# Fitting a nanobody to a helical face of an Hpt domain

A phenylalanine sits beside a methionine among the helices of our target, an Hpt domain-containing protein from an unclassified Methylobacterium. With nearby leucines, the pair forms a hydrophobic patch bordered by polar and charged side chains.

Target sequence: MPDRPSSEEVSLQAVEDHPIYDSDTLAELEVMFGRSHLMDLLSRLKVEIGSRLNGSASDRATLGHDAHTLLSVSGSLGFTDLSRRCFEIERACLRGEDLAAPLHAARMAAAGAIRAITDLETQG

Starting nanobody: QVQLQESGGGLVQAGGSLRLSCAASGSIKSINAKGWYRQAPGKEREFVAGIMNSHTILYADSVKGRFTISRDNDTVYLQMNSLKPEDTAVYYCAALKLGRRWGFDINQYWGQGTQVTVSS

Backbone model:
């Protein structure tokens, strides 16, 4: 039986960590850098979300570049859902595809990431 | 399996400079972060500087402004300026692979260390 509480989608056999972030990645980063530096990295991710995703992009090239950067930063911290959604934005920008759906999905993932980071910051 | 090899350590007078290098080989595609640590005699190993795949850089407060970490492909460097006797230590390169393992599996890899001695 999974021992982790679920969101609406998480089944009884869900992974131990919430799909918003990979807890193993954060644990290894904490061992390597210490908690203080890990919290700094997470705080920087919140800033990157605000500046690159929740602001106004002036064109597709700028949005695509910002999405690529956010993909890399979020992925390296184990925020794989946000990273994947940023990949989808970058791809849509490069292919000239509609941005409404990928932007919405990325902003939902970003809101989840910000809540998770806030929770992580208050618990330790 | 990642091999890390440090070089560039030595004896230097206070105020001097050294540049450490750490070459990585083996299964390096999944390395997420690299860093430098140091251990003085009788002390615990402490973090010095780190660099993420995303190019985010971290420094310990004690070296900020004096040390610079950088990378070139699979090699990470530590430029150490304005060295002080308290910087005397064995410096270790470390790498973190992205992992999904629990328990005794090692996701961190360490070099053999290179001695830095700063004389007054």
């Amino acid at each position: 039986m999974p021992d982790r509480p679920s969101s609406e989608e998480v089944s009884l056999q869900a992974v131990e960590d919430h799909p918003i972030y990979d807890s193993d990645t954060l644990a290894e980063l904490e061992v390597m850098f210490g908690r203080s530096h890990l919290m700094d990295l997470l705080s920087r991710l919140k800033v990157e979300i605000g500046s690159r995703l929740n602001g106004s992009a002036s064109d597709r090239a700028t949005l695509g570049h910002d999405a690529h950067t956010l993909l890399s930063v979020s992925g390296s911290l184990g925020f794989t859902d946000l990273s994947r959604r940023c990949f989808e934005i970058e791809r849509a920008c490069l292919r000239g595809e509609d941005l409404a759906a990928p932007l919405h999905a990325a902003r939902m993932a970003a809101a989840g990431a910000i809540r998770a980071i806030t929770d992580l910051e208050t618990q330790g | 399996q990642v091999q890390l090899q440090e070089s560039g350590g030595g004896l230097v007078q206070a105020g001097g400079s050294l540049r450490l290098s750490c070459a990585a080989s083996g299964s390096i595609k999944s390395i997420n972060a690299k860093g430098w640590y140091r251990q003085a005699p009788g002390k615990e190993r402490e973090f010095v500087a780190g660099i993420m795949n995303s190019h985010t850089i971290l420094y310990a407060d004690s070296v900020k402004g004096r040390f610079t970490i950088s990378r070139d492909n699979d090699t990470v460097y530590l430029q150490m300026n304005s060295l002080k006797p308290e910087d005397t230590a064995v410096y270790y390169c470390a790498a973190l692979k992205l992992g999904r393992r629990w328990g005794f599996d090692i996701n961190q890899y360490w070099g053999q260390g290179t001695q830095v001695t700063v004389s007054s």

The structures and the changes in binding described here are all predictions, with nothing measured. Each design mutates the template, meaning the best nanobody so far, and the starting one cannot be placed reliably on the target. Mutations always belong to the binder, and numbering is sequential along each chain, without an antibody scheme.

## 1. G99H

G99H, in CDR3, is predicted to be deleterious. Histidine adds bulk and limits backbone freedom, but neither version has a dependable binding mode, so contacts cannot explain the result.

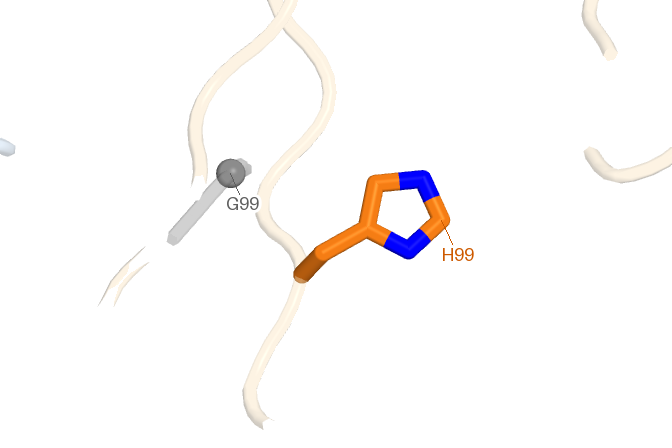
G99H, with no target residue near enough to draw; close-ups show old side chains in gray, new ones in orange and target residues in blue. These views use one predicted model apiece and draw its polar contacts as dashes; only those that persist from model to model count as bonds in the text.

## 2. K34Y, L58N, R100N, N107R

Combining K34Y in CDR1, L58N in CDR2, and R100N and N107R in CDR3 underperforms in silico. Positive charge is redistributed and a hydrophobic leucine is lost, while the nanobody's placement remains uncertain.

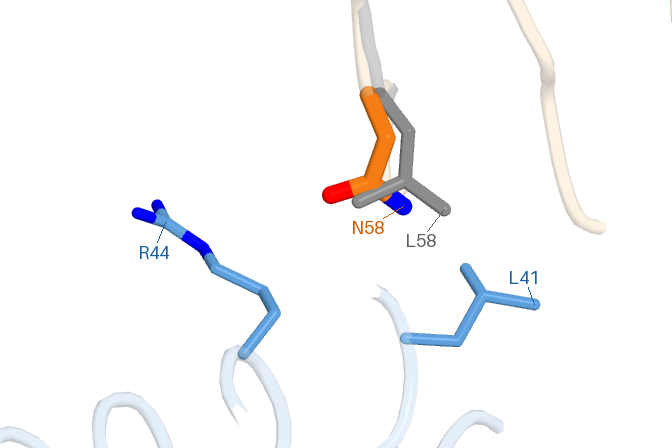
L58N in superposition, with target L41 and R44.

## 3. T56A, L58V, Q108T

T56A and L58V in CDR2, with Q108T in CDR3, also underperform the template in silico. All three shorten a side chain, and no credible interface emerges.

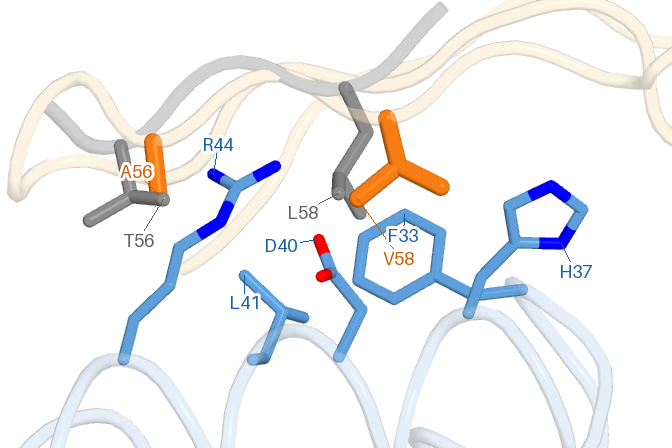
L58V and T56A, with target F33, H37, D40, L41 and R44.

## 4. G35R, Y59K, R101K

For G35R, Y59K and R101K, one in each CDR, the predicted effect is deleterious. The nanobody gains two positive charges without finding a defined place on the target.

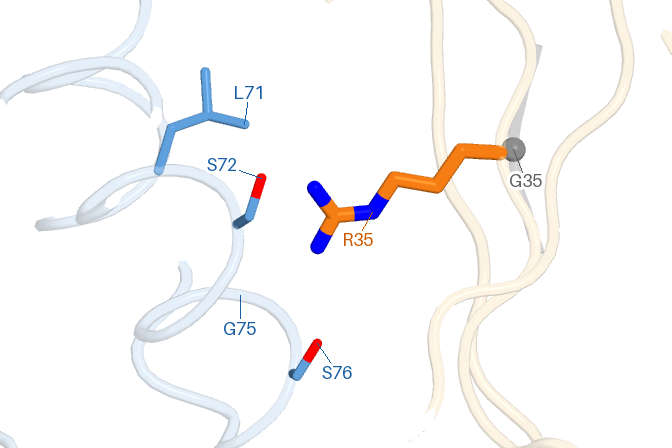
G35R in superposition, with target L71, S72, G75 and S76.

## 5. Y59I

Y59I alone underperforms in silico. A branched aliphatic group replaces an aromatic ring in CDR2, but there is no trustworthy complex in which to read the consequences.

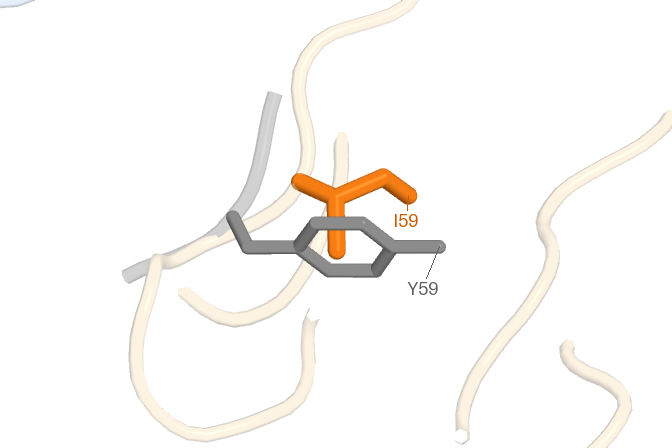
Y59I, with no target residue in drawing range.

## 6. A33L, M52N, T56Q, R101K

A33L, M52N, T56Q and R101K together are predicted to be deleterious. CDR1 gains hydrophobic bulk and CDR2 becomes more polar, yet the binding mode stays unresolved.

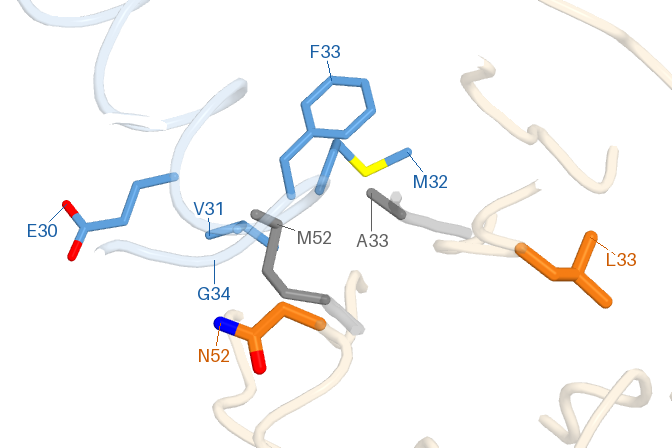
M52N and A33L in superposition, with target E30 through G34.

## 7. S54H

With S54H in CDR2, the nanobody underperforms in silico. Neither serine nor the larger histidine gives interpretable contacts, and the starting sequence is still the template.

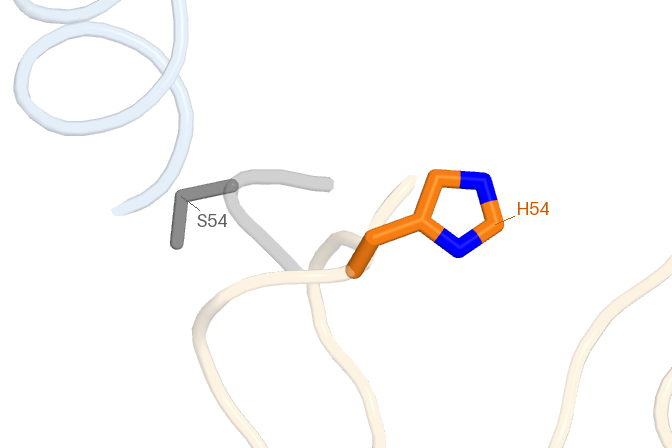
S54H in superposition, with no target residue close enough to show.

## 8. K34R, M52L, N53S, L98V

K34R, M52L, N53S and L98V outperform the template in silico, and all four are carried forward. A defined complex now appears. Binder L52, in CDR2, nestles against target F33, L41 and S76. The other new residues make only glancing contacts: R34 with target M32, S53 with target S72 and S76, and V98 with target T25.

Leucine is branched and less flexible than methionine, which plausibly suits the surface formed by the target's aromatic ring and neighboring leucine. That makes M52L an attractive explanation, although this design cannot separate it from its companions.

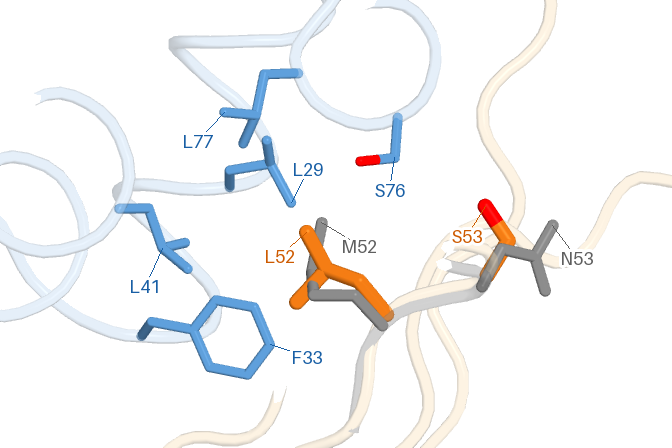
M52L and N53S, with target L29, F33, L41, S76 and L77.

## 9. G35D, L52I, A95I, L96V

G35D, L52I, A95I and L96V are predicted to be strongly deleterious. The defined binding mode disappears. In the template, binder G35 and A95 graze target M32, while binder L96 rests against target E28, L29 and M32.

The mutations therefore put a charge and extra bulk near that methionine while shortening a side chain that covers it. Isoleucine at binder position 52 also moves the branch closer to the backbone. Any of these could spoil the fit.

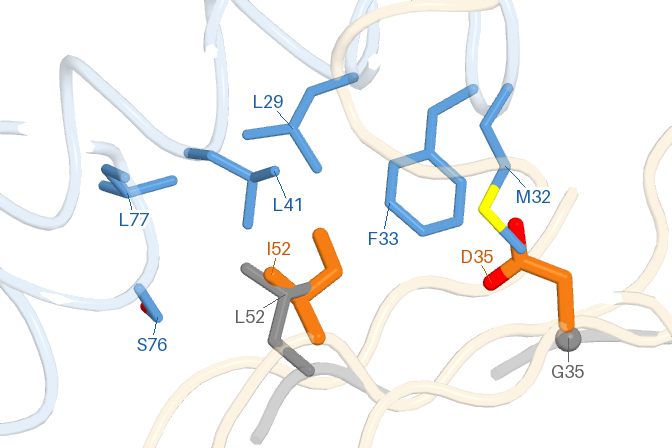
L52I and G35D in superposition, with target L29, M32, F33, L41, S76 and L77.

## 10. L52N

On its own, L52N underperforms by a wide margin in silico. The template's leucine lies against target F33, L41 and S76, whereas the asparagine version cannot be placed with confidence. The two side chains have similar shapes, so chemistry is the likely cause: an amide gives up water to enter a largely nonpolar site and finds few hydrogen bonds in return.

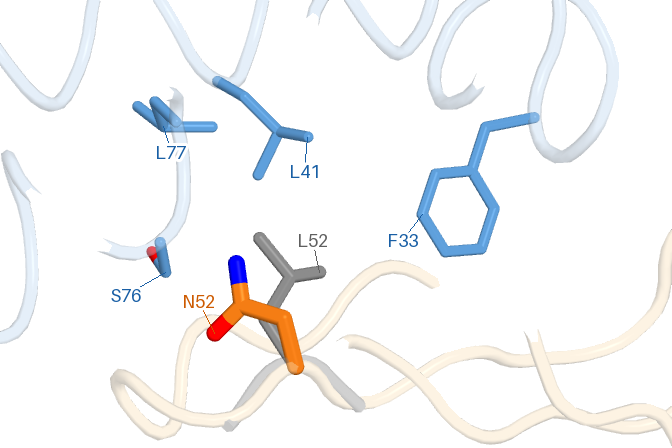
L52N in superposition, with target F33, L41, S76 and L77.

## 11. N32Y, G50M, L52M

The prediction for N32Y, G50M and L52M is severely deleterious. No reliable complex remains. In the template, binder N32 hydrogen-bonds to the backbone of target S76, and binder G50 just reaches target F33. Tyrosine probably cannot reproduce that bond, methionine at 50 may crowd the ring, and L52M gives up the leucine. Their individual costs are unknown.

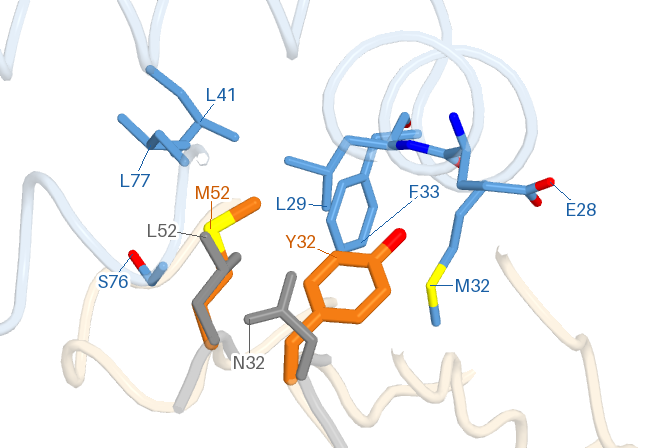
N32Y and L52M in superposition, with target M32, F33, L41, S76 and neighbors.

## 12. A94K

A94K, at the base of CDR3, sharply underperforms in silico. The alanine only brushes target M32, yet lysine leaves the nanobody without a convincing orientation. A long, charged side chain may be hard to accommodate beside that methionine, or it may disturb the loop's footing.

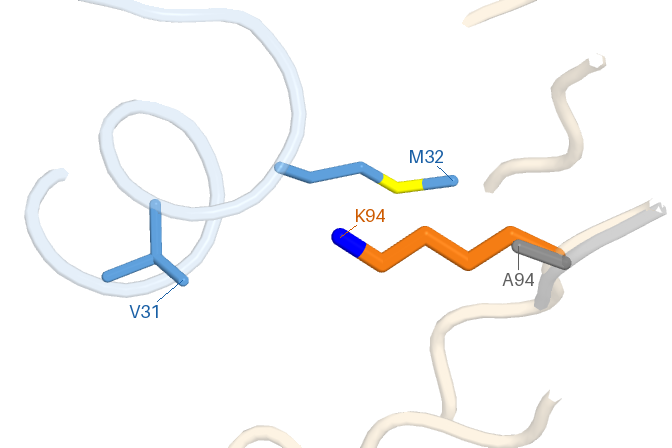
A94K in superposition, with target V31 and M32.

## 13. I57T

I57T, in CDR2, is predicted to be beneficial and joins the template. Both isoleucine and threonine hydrogen-bond to target R44 through their backbone, so the local contact is unchanged.

The gains lie elsewhere: binder L52 now also meets target L77, and binder R101 forms a salt bridge with target E28. The smaller, more polar threonine may let the nanobody settle a little differently across the site.

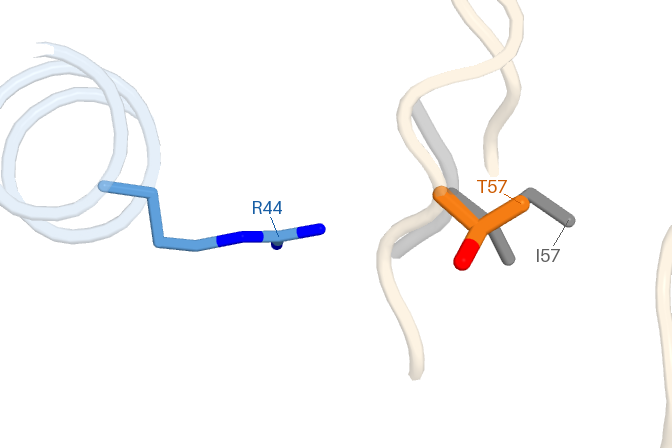
I57T, with target R44.

## 14. I106L

I106L, in CDR3, is predicted to be neutral, so the template stays as it is. Neither isomer makes a persistent target contact. The salt bridge from binder R101 to target E28 is lost without evident cost, suggesting that it contributes little.

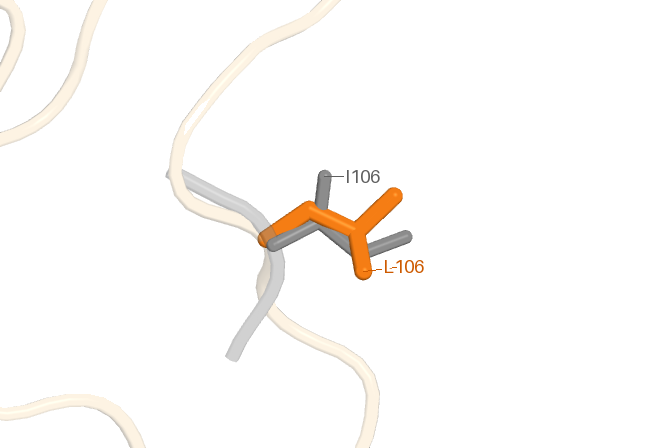
I106L, with no target residue near enough to draw.

## 15. A33E, R34L, A95W, V98L

A33E, R34L, A95W and V98L underperform heavily in silico. The complex again loses its definition. In the template, binder A33 sits against target M32 and F33, binder R34 skims the same pair, and binder A95 grazes the methionine. Binder V98 leans on target T25.

Glutamate would bring a charge onto the hydrophobic pair, and tryptophan needs far more room than alanine. Both are reasonable suspects, though neither is tested alone.

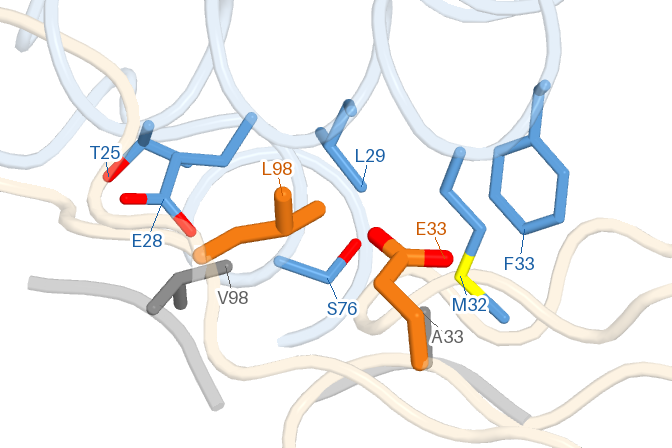
A33E and V98L in superposition, with target T25, E28, L29, M32, F33 and S76.

## 16. I28T, T56A, I106L

With I28T, T56A and I106L, the design outperforms in silico and becomes the template. Binder positions 28, in CDR1, and 106 have no lasting target contact before or after. Binder T56 lightly touches target L41, R44 and V73, and alanine keeps only the first two.

These contacts do not explain the gain. I106L was neutral alone, which points toward the other mutations or the combination. T56A also appeared in the underperforming design 3, but with different partners and on a different template.

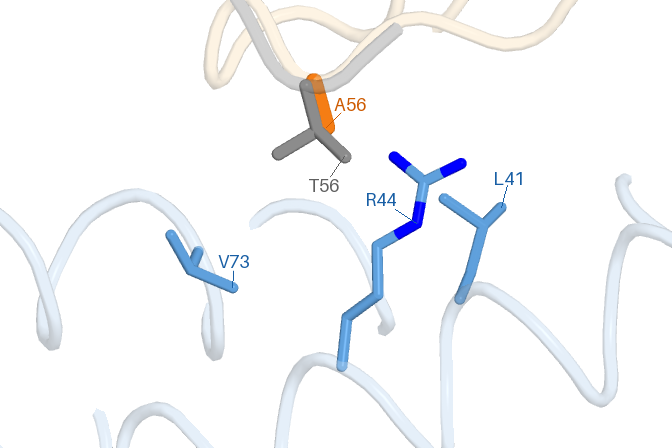
T56A, with target L41, R44 and V73.

## 17. G99D

G99D performs on a par with the template in silico and is not kept. Neither residue steadily engages the target, but other contacts shift. Binder V98 and F104 come against target E28, and binder R100 forms a salt bridge with target D22, while binder N32 loses its hydrogen bond to the backbone of target S76. These changes may offset one another, or each may matter little.

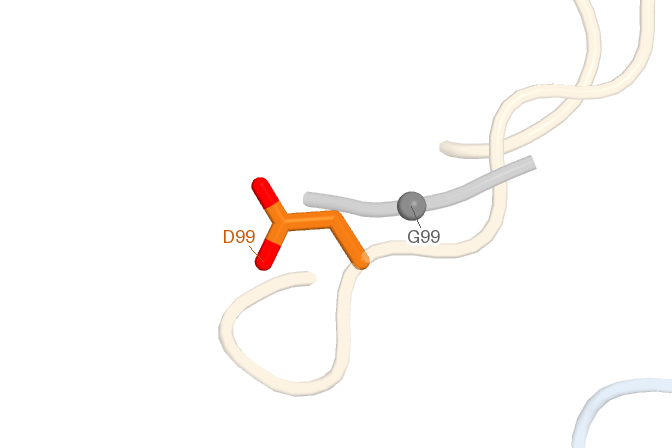
G99D, with no target residue in drawing range.

## 18. G50L, L52M, S54Y, T57Q

G50L, L52M, S54Y and T57Q, all in CDR2, are predicted to be highly deleterious. The nanobody no longer has a dependable placement. In the template, binder S54 fits against target S72 and V73 and hydrogen-bonds to target S76, an arrangement that tyrosine is probably too large to keep.

As in design 11, bulk replaces binder G50 beside target F33, and methionine replaces the well-packed L52. Glutamine at 57 could in principle retain the backbone bond to target R44, but the four effects cannot be separated.

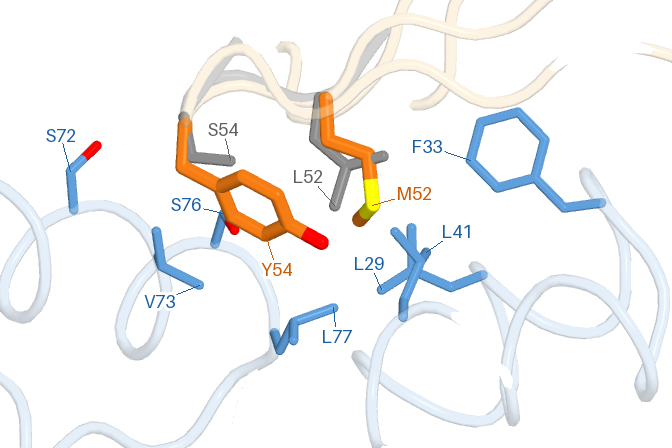
S54Y and L52M in superposition, with target L29, F33, L41, S72, V73, S76 and L77.

## What this target wants from a binder

The best overall is design 16, which far outperforms the starting nanobody in silico. It carries I28T, K34R, M52L, N53S, T56A, I57T, L98V and I106L, and its interface is modelled with moderate confidence.

Final nanobody: QVQLQESGGGLVQAGGSLRLSCAASGSTKSINARGWYRQAPGKEREFVAGILSSHATLYADSVKGRFTISRDNDTVYLQMNSLKPEDTAVYYCAALKVGRRWGFDLNQYWGQGTQVTVSS

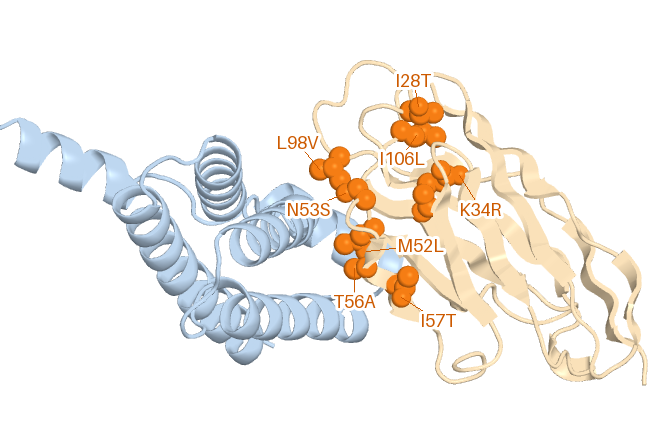
The whole final complex, with the target in pale blue, the binder in pale orange and side chains that differ from the start as orange spheres.

The predictions favor a close, nonpolar cover over target F33 and its neighbors. The clearest preference is for leucine at binder position 52, which contacts target F33, L41, S76 and L77. Binder A33, L58 and framework F47 also surround the phenylalanine, while binder L96 covers target L29 and M32, and binder V98 meets target T25.

Around this center, the modelled interface uses polar groups. Binder N32 and S54 hydrogen-bond to target S76, framework Y37 to the backbone of target M32, and binder N107 to target E28. Threonine is favored over isoleucine at binder position 57, where the backbone engages target R44. Salt bridges from CDR3 seem less decisive, since they come and go in neutral designs.

The predictions argue most directly against asparagine at binder position 52 and lysine at 94, each tested alone. Combined mutations also caution against acidic residues at 33 and 35 and bulky ones at 32, 50, 54 and 95. Where a small binder residue lies close to target M32 or F33, they favor keeping it small and uncharged.